Designing an antibody against an MmcQ/YjbR family protein

A tryptophan, with its broad indole ring, sits in a loop of our target, an MmcQ/YjbR family DNA-binding protein. Facing it is an antibody Fv, whose heavy chain (HC) and light chain (LC) are each numbered sequentially.

The target: MADDVDAIFQRLKRLTAEAGLPDVEESTSYGNPALKVGGKSFVAVKNAETIVISISLDDKEHLLEMAPDVYFQTDHYVGWPHLPVRAAVIGDEELRLRLIGAWLFRAPKKLAAGFKDQARS

The starting antibody: VH: QVQLVESGGGVVQPGRSLRLSCAASGFTFSRNVMHWVRQAPGKGLEWVAVISGRLGHTYSVDSVKGRFTISRDNSKNTLFLQMNSLRAEDTAVYYCAKQAPDGRSAARFDVWGQGTTVTVSS VL: QSVLTQPPSVSAAPGQKVTISCSGSSSNIEDNDVSWYQQLPGTAPKLLIYDDDERPSGIPDRFSGSKSGTSTTLGITGLQTGDEADYYCGTLDSSSYDVVFGGGTKLTVL

That tryptophan is W80. Like it, residues without a chain label belong to the target. Each step mutates the current lead, the best design so far. All structures and binding outcomes here come from computation, with nothing measured at the bench.

Is the LC Y97→P variant predicted to outperform the starting antibody at binding?

Result: No, they perform alike, and we keep the tyrosine. In CDR-L3, its ring lies against H76 and Y77. Proline retains only H76, while HC L55 picks up L64 elsewhere. In this background, the Y77 contact appears dispensable or readily offset.

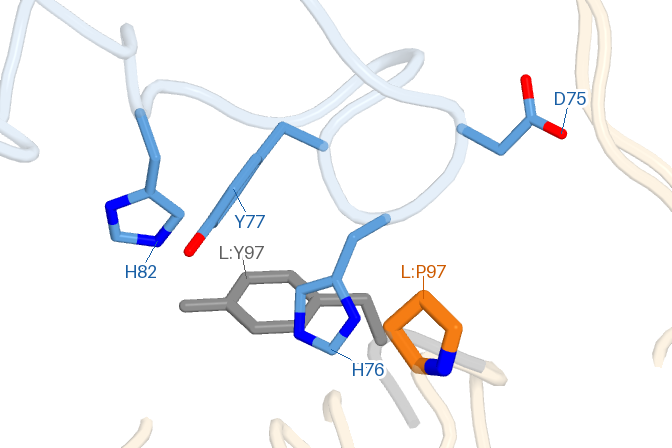
LC Y97→P, with the old side chain in gray, the new one in orange, and target D75, H76, Y77 and H82 in blue. These views use one predicted model apiece and draw its polar contacts as dashes; the text goes by what most predictions agree on, which may be fewer bonds.

What is the predicted binding outcome of HC L55→K together with LC V99→F?

Result: A reduction, so both are dropped. HC L55, in CDR-H2, rests against E61 and hydrogen-bonds to it through its own backbone. Lysine only grazes E61 and E65, despite their opposite charge, and HC S52 and HC R54 also lose hydrogen bonds to E61. In CDR-L3, phenylalanine meets W80 more fully than valine does. The disrupted E61 network is the likelier cause, though neither mutation is tested alone.

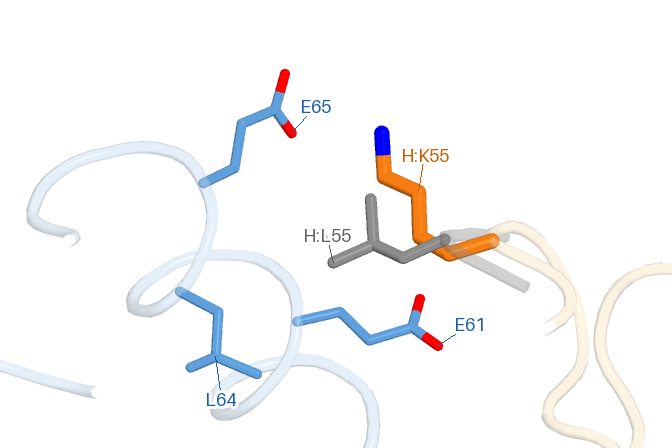
HC L55→K beside target E61, L64 and E65.

Is the LC S94→L variant expected to bind worse than the current lead?

Result: No, better, and it becomes the current lead. This CDR-L3 serine has no consistent partner, whereas leucine reaches the ring of Y30. HC Q99 also settles against W80. Covering an aromatic surface with a nonpolar side chain plausibly accounts for the gain.

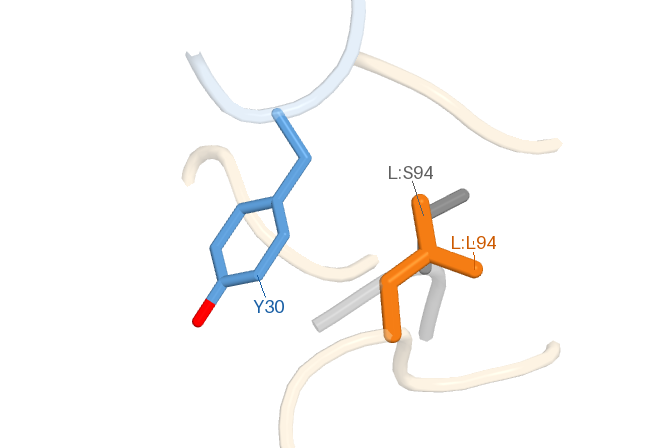
LC S94→L beside target Y30.

Does HC S52→T bring about stronger modelled binding?

Result: No, it weakens, and serine stays. The serine in CDR-H2 hydrogen-bonds to E61, while threonine leans on V78 instead. New contacts from HC Y59 to V78 and from the LC Y97 backbone to W80 do not compensate. Threonine still has a hydroxyl, but its extra methyl may turn that group away from E61.

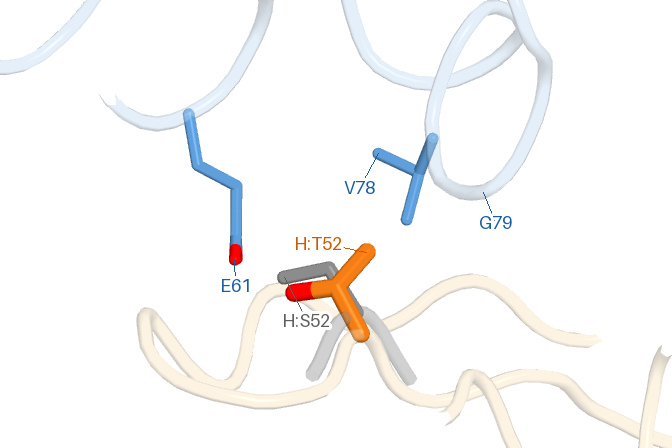
HC S52→T with target E61, V78 and G79.

Before LC V99→R goes on an order sheet, is it predicted to hurt binding?

Result: No, it helps, and we carry it forward. Valine in CDR-L3 touches W80, whereas arginine hydrogen-bonds to the backbone of V78. Nearby packing shifts: HC Y59 gains V78 and LC L94 gains W80, while HC H35 and HC Q99 lose W80 and LC Y97 loses Y77. A long donor reaching a backbone carbonyl seems to be worth that exchange.

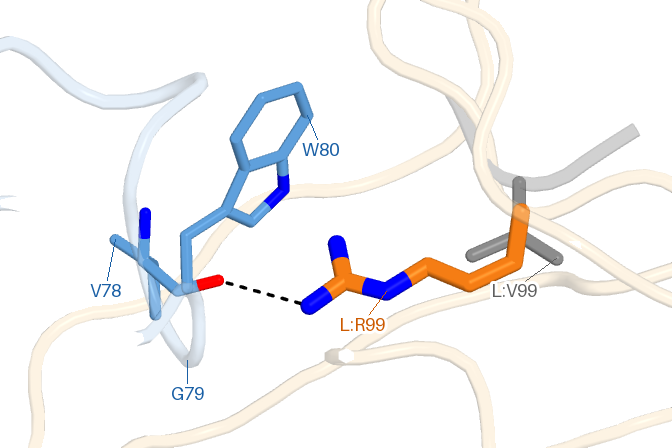
LC V99→R with target V78, G79 and W80.

Is HC G53→Y combined with LC Y97→S predicted to strengthen or weaken binding?

Result: To weaken it, so the current lead stands. Where the CDR-H2 glycine hardly reaches E61, tyrosine lies against it and hydrogen-bonds to the side chain and backbone of D58. LC S97 keeps contact with H76 and W80, HC L55 gains L64, and LC D31 gains a salt bridge to K36. However, HC S52 loses its bond to E61, HC L55 its packing there, and HC R104 its bond to the F105 backbone. The new ring may crowd its neighbours, but the smaller side chain at LC 97 could share the blame.

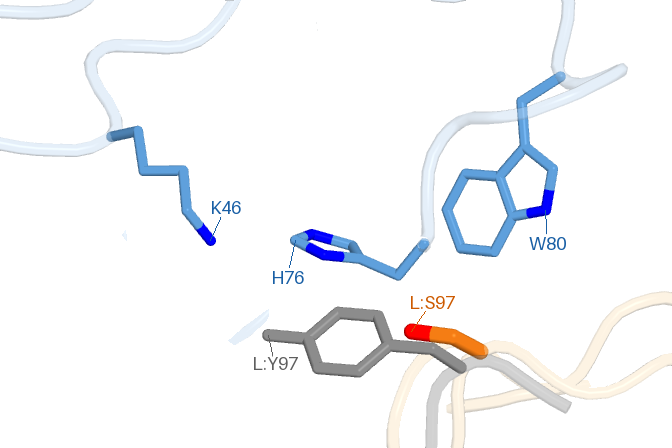
LC Y97→S with target K46, H76 and W80.

Does a variant with HC R108→E and LC L92→T outperform the current lead in predicted binding?

Result: Yes, it does, and both mutations are kept. HC 108, in CDR-H3, makes no lasting target contact with either side chain, and LC 92, in CDR-L3, meets W80 with both. The gains lie elsewhere: HC V33 reaches L57, and HC R104 lies against F105 and bonds to the A107 backbone. The loops may sit differently, but we cannot say which mutation is responsible.

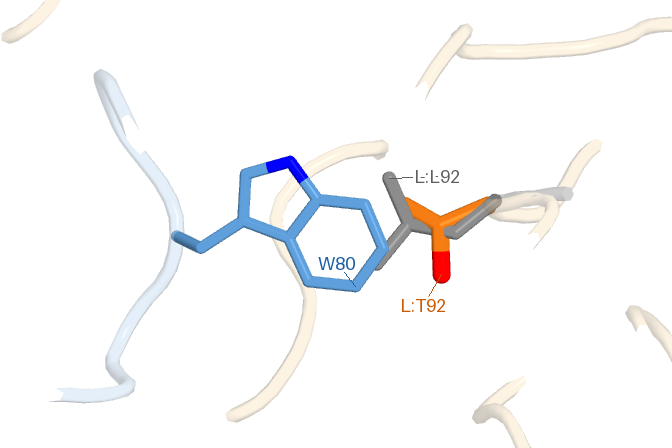
LC L92→T beside target W80.

What does LC Y97→N do to computed binding?

Result: It reduces it, and tyrosine stays. By now this residue hydrogen-bonds to K46 and nestles among H76, Y77 and W80. Asparagine keeps only H76, and the salt bridge from LC D31 to K36 goes, although HC L55 gains E65. Proline was tolerated here in the starting antibody, perhaps because the tyrosine then had less to do.

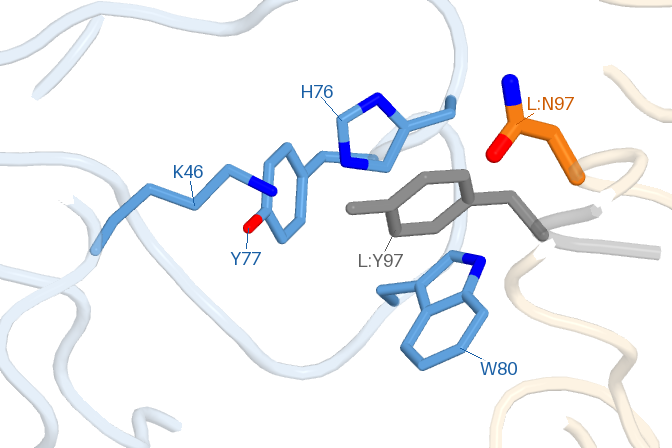
LC Y97→N with target K46, H76, Y77 and W80.

Is the HC A106→Y variant predicted to be worse at binding than the current lead?

Result: Yes, worse, so we keep alanine. Its methyl group in CDR-H3 fits against W80, whereas tyrosine contacts P81 instead. HC V33 loses L57, and HC R104 loses its packing and hydrogen bond with F105. The ring is probably too large for the space beside W80.

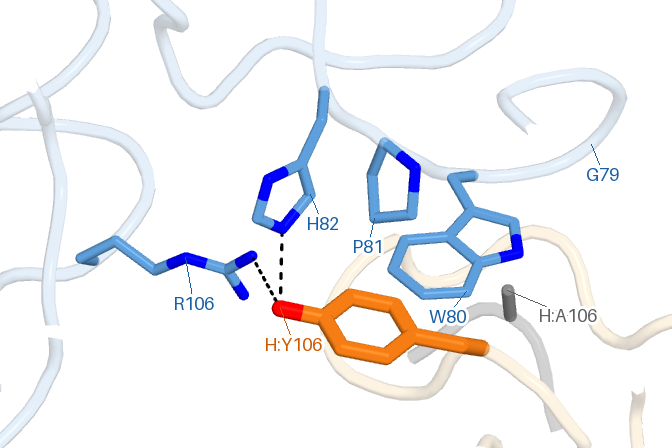
HC A106→Y with target G79, W80, P81, H82 and R106.

Should we expect stronger binding from LC D93→R?

Result: No, predicted binding weakens, and aspartate remains. It only brushes W80 from CDR-L3, and arginine finds no stable partner. HC L55 gains E65, but HC R104 lets go of F105 and A107. Local contacts do not explain this result, so the charge reversal may act indirectly on CDR-H3.

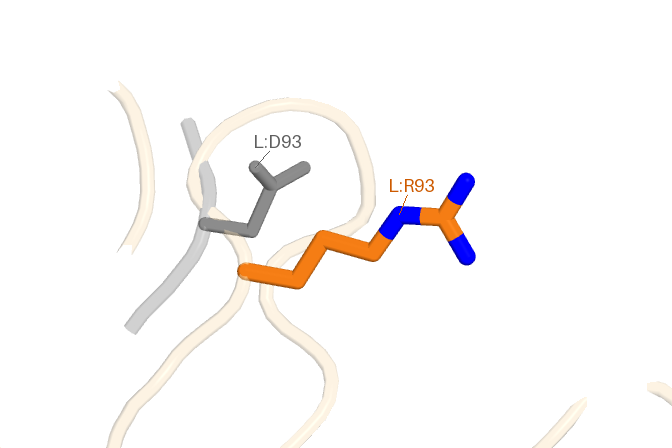
LC D93→R, with no target residue near enough to draw.

Suppose we order HC R104→F with LC N32→V: is binding expected to suffer?

Result: No, the pair is essentially neutral, and the current lead is unchanged. In CDR-H3, phenylalanine preserves arginine's packing against F105 and R106 but none of the hydrogen bonds to F105, R106 and A107. In CDR-L1, valine gives up a marginal contact with W80. Aromatic packing may substitute for the polar bonds, although the two mutations could also offset each other.

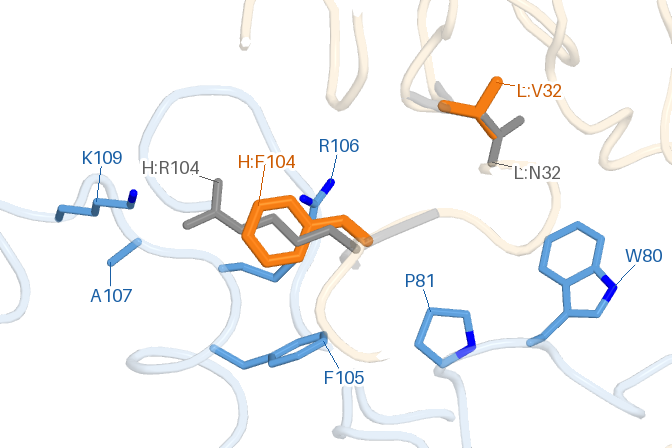
HC R104→F and LC N32→V with target W80, P81, F105, R106, A107 and K109.

Are HC V33→S and LC S27→R together predicted to strengthen or weaken binding?

Result: To weaken it greatly, and neither is kept. The CDR-H1 valine sits against L57 and G79, and the CDR-L1 serine against Y30. Their replacements scarcely reach those partners. The links from LC D31 to K36 and from LC Y97 to K46 also disappear. Loosening both chains at once may explain the size of the drop, but we cannot apportion it.

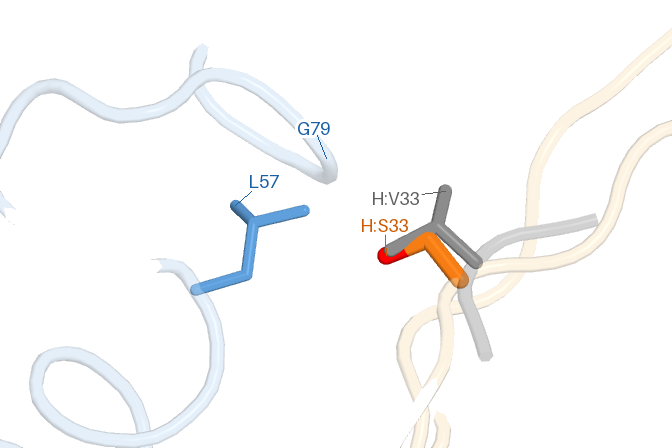
HC V33→S with target L57 and G79.

Does the LC D33→E variant beat the current lead in modelled binding?

Result: No, they perform alike, so aspartate stays. Either acid in this CDR-L1 position forms salt bridges with K40 and R106, suggesting that charge matters more than length. HC R104 loses its packing against F105 and LC D31 its bridge to K36, without evident cost.

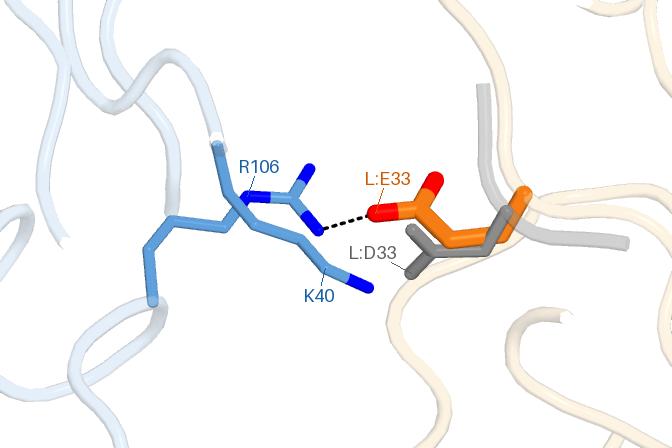
LC D33→E with target K40 and R106.

What binding outcome is predicted for LC D31→N?

Result: No meaningful shift, and the mutation is not adopted. The CDR-L1 aspartate bonds to the Y30 backbone and pairs with K36, while asparagine merely skims T28, S29, Y30 and K36. These polar contacts may earn little more than the cost of displacing water.

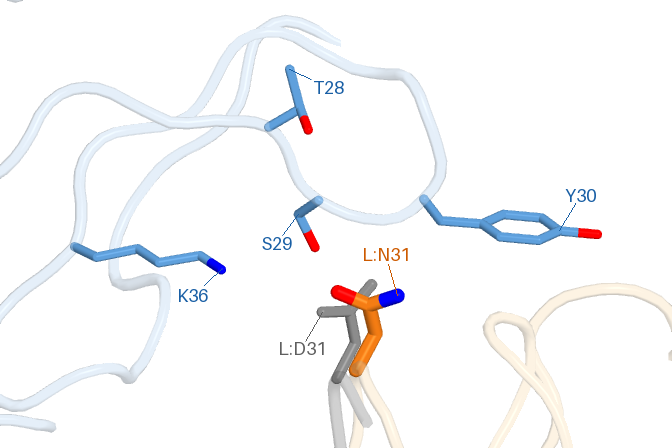
LC D31→N with target T28, S29, Y30 and K36.

The best design overall carries HC R108→E, LC L92→T, LC S94→L and LC V99→R, and is predicted to bind far better than the start, with a confidently modelled interface.

Its sequence: VH: QVQLVESGGGVVQPGRSLRLSCAASGFTFSRNVMHWVRQAPGKGLEWVAVISGRLGHTYSVDSVKGRFTISRDNSKNTLFLQMNSLRAEDTAVYYCAKQAPDGRSAAEFDVWGQGTTVTVSS VL: QSVLTQPPSVSAAPGQKVTISCSGSSSNIEDNDVSWYQQLPGTAPKLLIYDDDERPSGIPDRFSGSKSGTSTTLGITGLQTGDEADYYCGTTDLSSYDRVFGGGTKLTVL

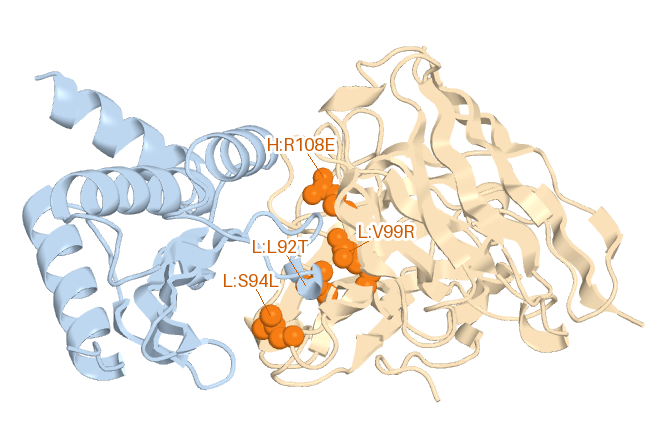
The whole final complex, with the target in pale blue, the antibody in pale orange, and side chains that differ from the start as orange spheres.

So what does this target want from a binder? The predictions favor close coverage of Y30 and the stretch from H76 to W80: a nonpolar leucine at LC 94, an arginine at LC 99 reaching the V78 backbone, a small alanine at HC 106 and, in the improved background, tyrosine at LC 97. HC E108 and LC T92 are supported only as a pair. Around E61, the predictions favor serine at HC 52. Paired mutations suggest, less firmly, keeping HC G53 and HC L55 there, HC V33 against L57 and G79, and LC S27 against Y30.

There is more latitude elsewhere: either acid serves at LC 33 opposite K40 and R106, LC 31 can lose its charge, and HC 104 appears to accept an aromatic ring. The predictions argue against bulk at HC 106, a positive charge at LC 93, and new contacts that come at the expense of the hydrogen bonds to E61.